Mutations in a minibinder against a bacterial thiol peroxidase

The target was a bacterial thiol peroxidase, an enzyme that reduces peroxides. The site consisted mostly of loops, with several acidic side chains and a lysine.

Target sequence: MTQQITLKGNATEVEGQLPSPGDRLPDFKLTGANLRDVALADFAGKRKIFNIFPSMDTPTCALSVKRFNAEVDALDNIALLQISADLPFAHSRFCTAEGLENGTTLSMMRDKRFGQDYGVLIANGPMAGLCARAVIVADEQGTVLHSELVPEIGQEPNYEDALAALKV

Starting 88-residue binder: DARLELLKEMHKNAQNDLAKVLQLMVLRKAEAIEAYRNGTGGERRETVRKYRALMARKKRKQKRLEKRIRELKVKVAIQEREVRRRHQ

Structure prediction before any mutation:
């Protein structure tokens, strides 16, 4: 199953299917800043924001990382997951340079399974192998409350809709 | 009991979050002292302004978490009593 987005207006395929509201989150294993495995269970009992993007080295990704980092500072019991195919070193360098204190950076360094299971793996074109831009919000038990696959990779996600999903 | 386990997880998460806020307050104090020592005049005033604003936000978060921890402790205790009552 595939989904379609655009890169500067050009059709681009995304492998899999983004979880929908009411779905249970798939398990995952990603690489944290300390190069250790991090799984969904590590965030048990917390509300979750998945901010998924191609790379922190692009302006739109940087804006989304900073915006969600700022927004969650006033929230309780929240895990902000900043996810891309960048290496953990790149995640750490960006967060240090920007002074970001909130959230956990997670990398698809070891394999592409997260991208496939979460329906965010770009399948063709020059960005093949990176994550599409997506936001998923889930409750404490891992039930999806909101999801968005951003239809143009260069566009920012809808921050207001994501944050509004936490108010229920 | 699934509700008890969720409440216990939330309580533990709040405790871990509080510990992180306290650690960051220590770290940001050290960074502000270093920046102040290395700056002069307007740089020092800006360092103090930024540190005070940052610390005010962290103290509000600390107070929020402390209240949440107290509330969750009560909820856990209530739910533990309910579970024990069902087993009698």
């Amino acid at each position: 199953m595939t989904q379609q987005i655009t890169l500067k207006g050009n059709a681009t395929e995304v492998e899999g299917q983004l979880p929908s509201p009411g779905d249970r989150l798939p398990d995952f294993k990603l690489t944290g800043a300390n190069l250790r495995d991090v799984a969904l269970a590590d965030f048990a009992g917390k509300r979750k924001i998945f901010n998924i993007f191609p790379s922190m080295d692009t302006p739109t990704c940087a804006l989304s990382v900073k915006r969600f980092n700022a927004e969650v500072d006033a929230l309780d019991n929240i895990a902000l997951l900043q996810i891309s195919a960048d290496l953990p070193f790149a995640h750490s360098r960006f967060c240090t340079a920007e002074g970001l204190e909130n959230g956990t950076t997670l990398s698809m360094m070891r394999d592409k399974r997260f991208g496939q299971d979460y329906g965010v793996l770009i399948a063709n074109g020059p960005m093949a192998g990176l994550c599409a831009r997506a936001v998923i919000v889930a409750d404490e038990q891992g039930t999806v409350l909101h999801s968005e696959l951003v239809p143009e990779i260069g566009q920012e996600p809808n921050y207001e809709d994501a944050l509004a999903a936490l108010k229920v | 009991d699934a509700r008890l386990e969720l409440l216990k997880e939330m309580h533990k998460n709040a405790q871990n979050d509080l510990a992180k806020v306290l650690q960051l307050m220590v770290l940001r104090k050290a960074e502000a002292i270093e920046a102040y020592r290395n700056g002069t005049g307007g740089e020092r005033r800006e360092t103090v302004r930024k540190y005070r604003a940052l610390m005010a936000r962290k103290k509000r978060k600390q107070k929020r978490l402390e209240k949440r921890i107290r509330e969750l402790k009560v909820k856990v205790a209530i739910q533990e009593r309910e579970v024990r009552r069902r087993h009698q």

No assay was performed, so all structures and effects on binding are computed predictions. The binder's first helix ran from target E140 past A44 and K46 to E101, while its second faced target D73, D76 and E101. Each variant was built on and compared with the current lead, initially the starting design. All mutations were in the binder.

The first variant was M10Y/N13D/L54N. In the first helix, M10 grazed target G45, N77 and E140, and N13 hydrogen-bonded to the target's A44 backbone and lay against its K46. L54, in the second helix, made no lasting contact. The current lead remained by far the better predicted binder. The variant had no reliable pose, possibly in part because aspartate cannot donate a hydrogen bond as asparagine does.

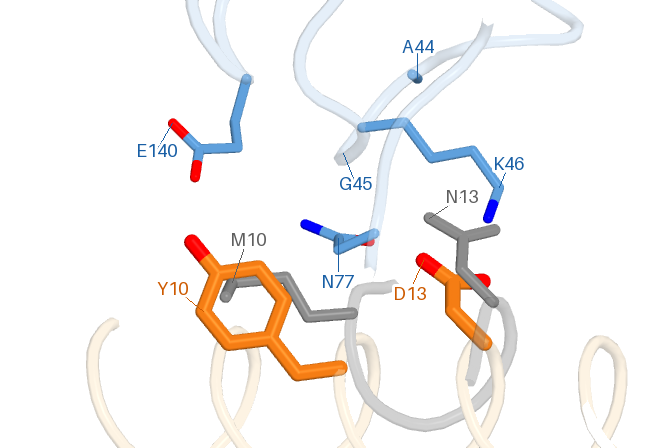
N13D and M10Y near target A44, G45, K46, N77 and E140, with old side chains gray, new ones orange and target residues blue. The close-ups each come from a single predicted structure, whose polar contacts are dashed; a bond that most other predictions lack is treated as absent in the text.

N13Q/L54S/R68Y changed N13 and L54 again, along with second-helix R68, which rested on target D76. Predicted binding was tighter, and this variant became the current lead. Q13 hydrogen-bonded to the backbone of target D42 as well as A44, Y68 covered target D76 and N77, and S54 made no stable contact. Binder E9 and M10 also settled against target G45, and binder K61 gained a hydrogen bond to target N102. The longer amide or the broad aromatic ring may have improved the fit.

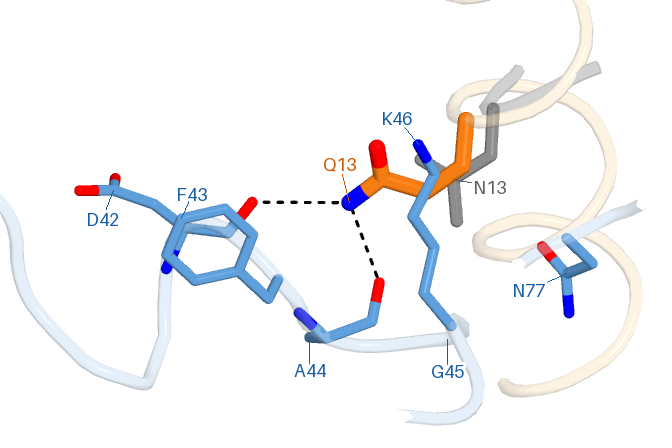
N13Q beside target D42, A44, K46 and N77.

Q13E/R28I replaced the glutamine bonded to the target backbone and a first-helix arginine that formed a salt bridge with target E101. The pair greatly weakened predicted binding and left no dependable pose. Glutamate lacks the amide's donor group and isoleucine cannot pair with an acid, so either could have been responsible.

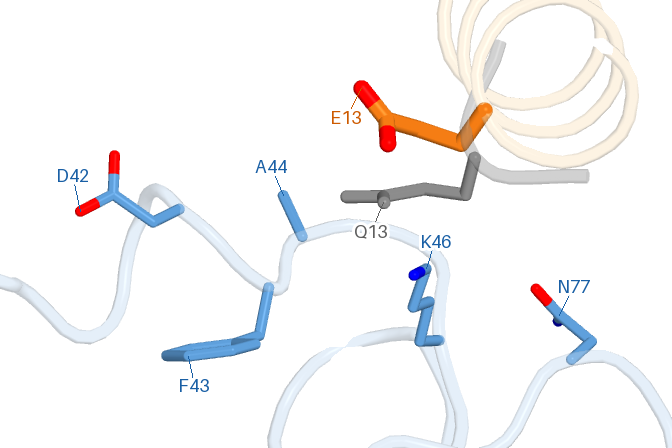
Q13E beside target D42, A44, K46 and N77.

In M10S/Y68Q, the original methionine lay against target G45 and the tyrosine against target D76 and N77. This variant was predicted to bind far less tightly than the current lead, and it could not be placed with confidence. Both replacements were smaller and more polar, which probably cost packing surface.

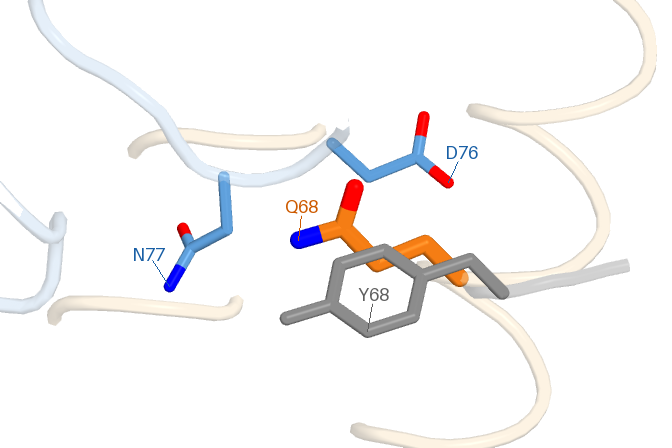
Y68Q beside target D76 and N77.

L6Y/L24A/R28E altered the first helix, where L6 brushed target G45, E140 and Q141, and both L24 and R28 met target E101. The mutations strongly destabilized the modelled complex, leaving its geometry uncertain. R28E put an acid where a base had paired with the target's glutamate, making repulsion a plausible contributor.

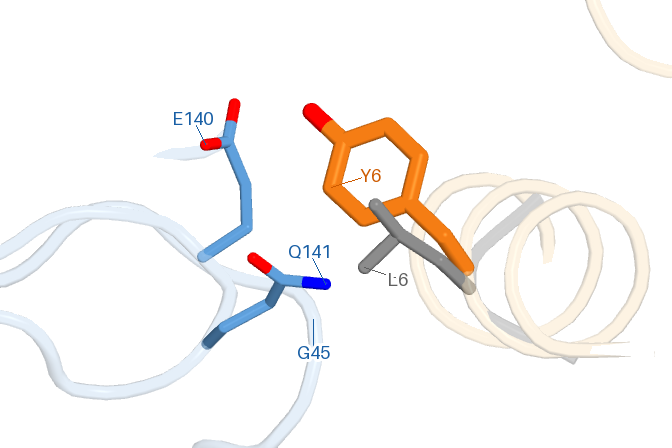
L6Y near target G45, E140 and Q141, overlaid on the earlier design's pose.

M10Q/L24H exchanged the hydrophobic residues resting on target G45 and E101, respectively. The current lead was the much better predicted binder. No trustworthy pose emerged, perhaps because polar groups suited these packing positions poorly.

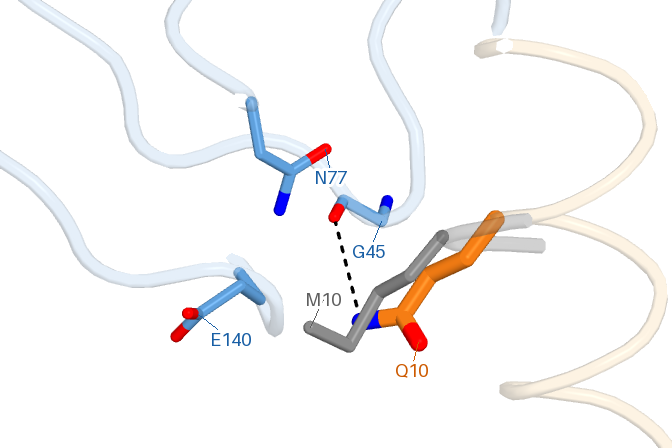
M10Q near target G45, N77 and E140.

Q13T/L24Y/R57M removed the amide bonded to target D42 and A44, the leucine on target E101, and a second-helix arginine that skimmed target D73. Predicted binding was far looser, with no well-defined pose. Threonine is short and β-branched and may not have reached the target backbone, although the other mutations could also have mattered.

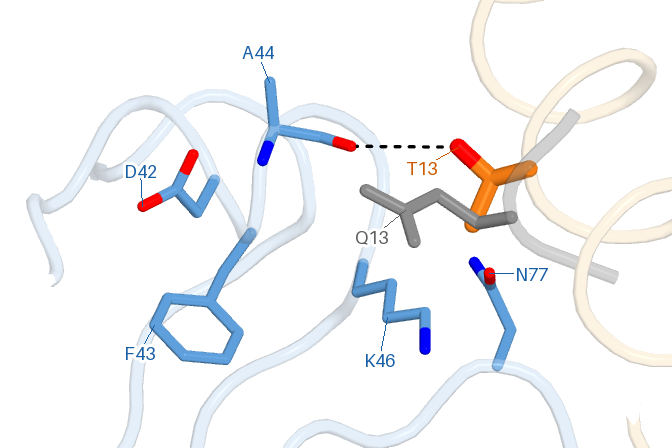
Q13T beside target D42, A44, K46 and N77.

L6I/K61I/R64Q combined a change at the peripheral L6 with two in the second helix. K61 formed a salt bridge with target D73 and a hydrogen bond with target N102. R64 bonded to the target's D73 backbone, lay against its A74 and paired with its D76. The mutations sharply weakened predicted binding, and the pose was unresolved. Losing positive charge opposite the aspartates was a likely cause.

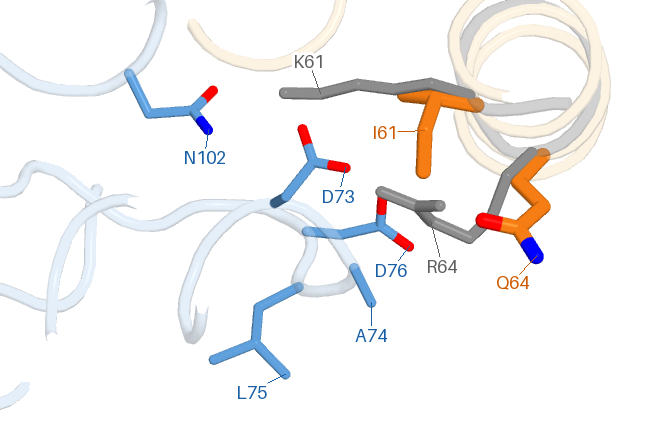
R64Q and K61I near target D73, A74, D76 and N102, overlaid on the earlier design's pose.

D17N/Y68R neutralized the first-helix aspartate paired with target K46 and restored arginine in place of the tyrosine on target D76 and N77. The variant was predicted to bind much less tightly than the current lead and lacked a credible pose. The starting design had held a pose with R68, which cast suspicion on the loss of the D17 salt bridge.

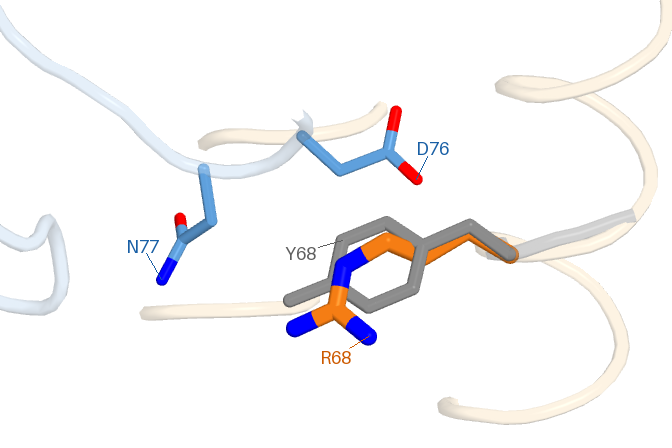
Y68R beside target D76 and N77, overlaid on the earlier design's pose.

L6I/K61E changed the lightly engaged L6 and the lysine that reached target D73 and N102. The modelled complex was greatly destabilized, with no reliable placement. Glutamate at position 61 would probably repel the target's D73, though L6I was never tested alone.

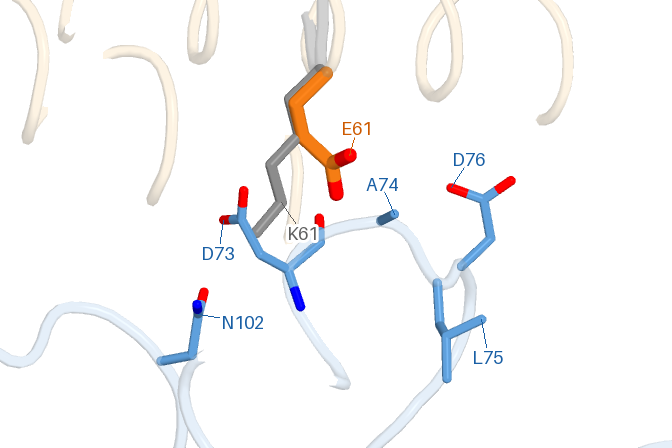
K61E near target D73, D76 and N102, overlaid on the earlier design's pose.

In E9Y/K20R/R64N, first-helix E9 had rested on target A44 and G45, K20 had only glanced target E101 and G103, and R64 had engaged target D73, A74 and D76. The current lead stayed far ahead in predicted binding. The variant's pose was uncertain, and asparagine presumably lacked the reach and charge needed at position 64.

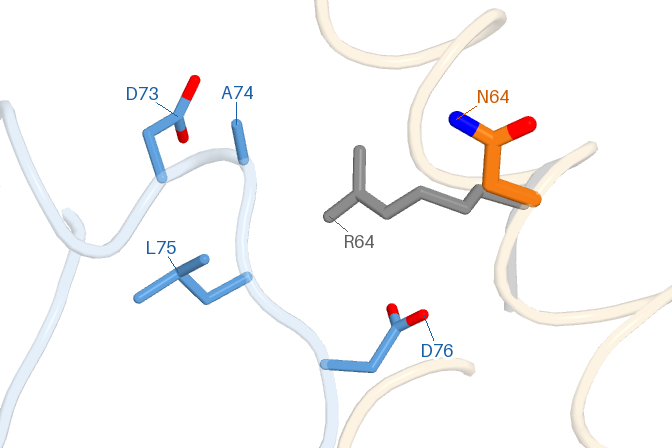
R64N near target D73, A74 and D76, overlaid on the earlier design's pose.

L6S/R64Y again replaced the edge leucine and the arginine paired with target D76. Predicted binding was much looser, and no dependable pose was found. Tyrosine offered bulk without charge, consistent with a need for a cation there, although every mutation of R64 came with others.

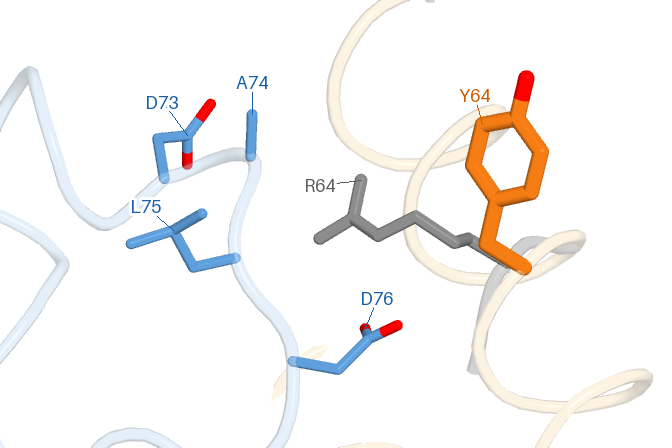
R64Y near target D73, A74 and D76, overlaid on the earlier design's pose.

E9L/Q13N replaced the glutamate on target A44 and G45 and shortened the amide bonded to target D42 and A44. The pair strengthened predicted binding and became the current lead. L9 kept the glutamate's contacts, N13 retained the A44 backbone bond and K46 packing but not the D42 bond, and binder M10 shifted from target G45 to N77. Leucine plausibly suited the small, uncharged alanine and glycine better than a carboxylate did, but its effect was not isolated.

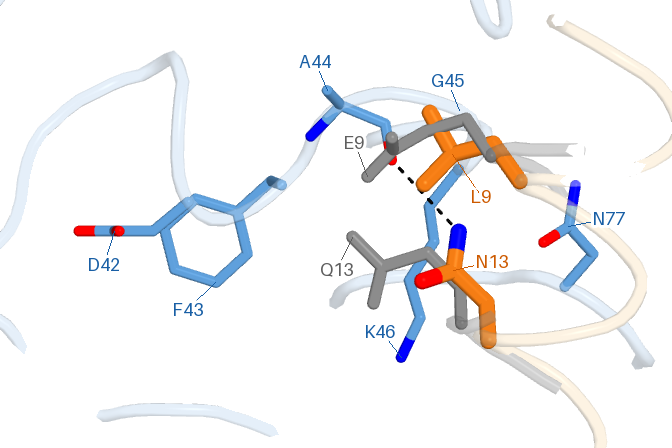
Q13N and E9L beside target D42, A44, G45, K46 and N77.

L9A/R45E/Y68R changed the leucine on target A44 and G45, a second-helix arginine with no lasting target contact, and the tyrosine on target D76 and N77. The variant was predicted to bind less tightly than the current lead. A9 scarcely reached the target, binder E45 stayed out of contact, and R68 touched only target D76. Binder M10 also left target N77, so reduced packing was the likely explanation.

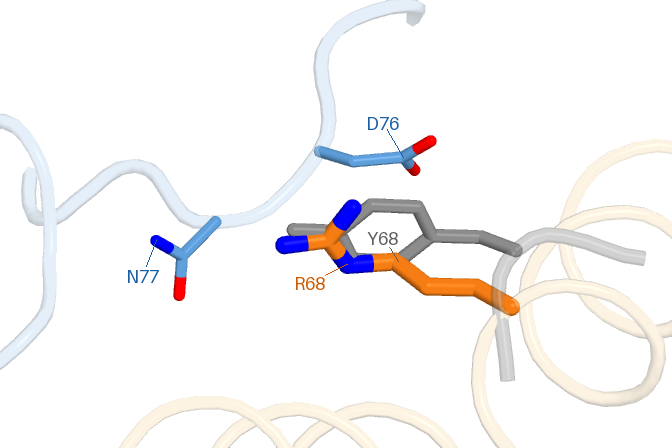
Y68R beside target D76 and N77.

R28S/K58R/K61R altered R28 and second-helix K58, both paired with target E101, and K61, which engaged target D73 and N102. The mutations destabilized the modelled complex. S28 lost contact, R58 preserved its salt bridge, and R61 bonded to the target's L75 backbone instead of the lysine's partners. The lost salt bridges at positions 28 and 61 probably mattered, and keeping the charge at 61 did not keep the pairing.

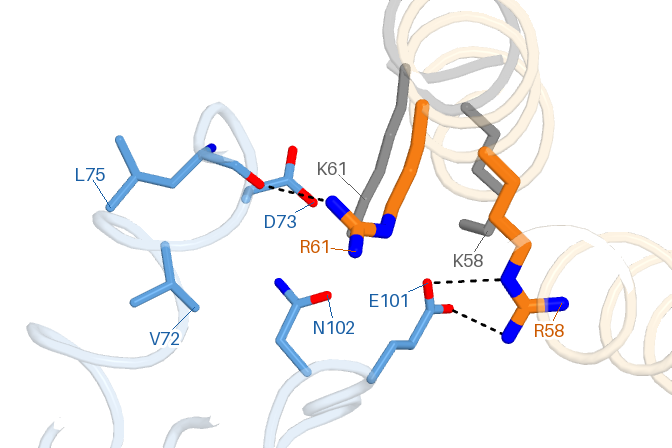
K61R and K58R near target D73, L75, E101 and N102.

N13Q/Y68N lengthened the amide bonded to target A44 and removed the ring lying on target D76 and N77. The current lead remained the better predicted binder. Q13 regained the target D42 bond, but N68 made no stable contact. Binder M10 moved from target N77 back to G45, L9 lost target G45, and K61 lost its salt bridge with target D73. Since glutamine had served in an earlier lead, losing the tyrosine seemed the likelier cause.

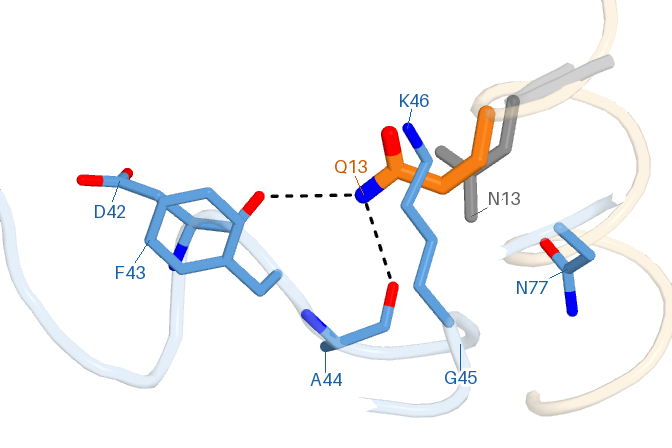
N13Q beside target D42, A44, G45, K46 and N77.

L9A/Y68R replaced the leucine on target A44 and G45 and the tyrosine on target D76 and N77, this time leaving binder R45 intact. Predicted binding was looser. A9 again made only slight contact, R68 reached only target D76, and binder M10 lost target N77. R45E was therefore not needed for the earlier decline, pointing to position 9, position 68 or both.

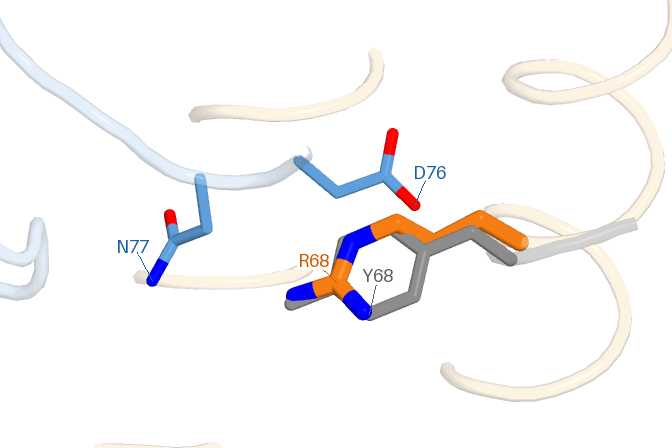
Y68R beside target D76 and N77.

The best design overall was the E9L/Q13N variant, which differed from the start by E9L/L54S/R68Y. It was predicted to bind far better than the starting design, and its interface was modelled with confidence.

Final binder: DARLELLKLMHKNAQNDLAKVLQLMVLRKAEAIEAYRNGTGGERRETVRKYRASMARKKRKQKRLEKYIRELKVKVAIQEREVRRRHQ

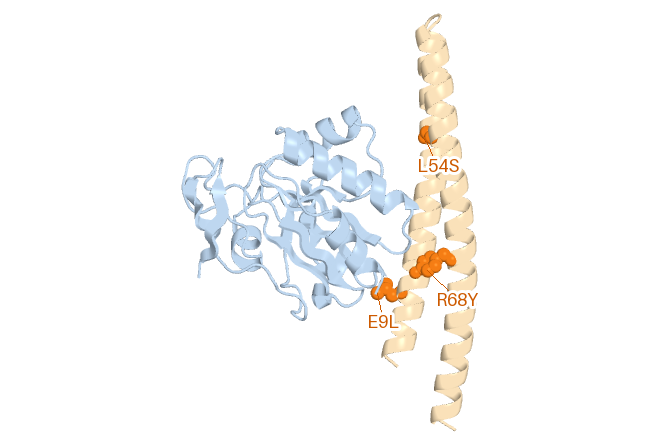
The whole final complex, with the target pale blue, the binder pale orange and side chains that differ from the start as orange spheres.

The predictions favored a binder that matched the target's charges: R28 and K58 facing target E101, K61 facing target D73, R64 facing target D76, and D17 facing target K46. They also favored an amide at binder position 13, either asparagine or glutamine, to bond with the target's A44 backbone. Packing came from leucine at 9 over target A44 and G45, methionine at 10 near target N77, and tyrosine at 68 across target D76 and N77. Since mutations always came in groups, these preferences remain inferences. The changes to avoid, on these predictions, were neutralizing or reversing the paired charges, placing an acid at 13, and trading the packing residues for small or flexible polar side chains.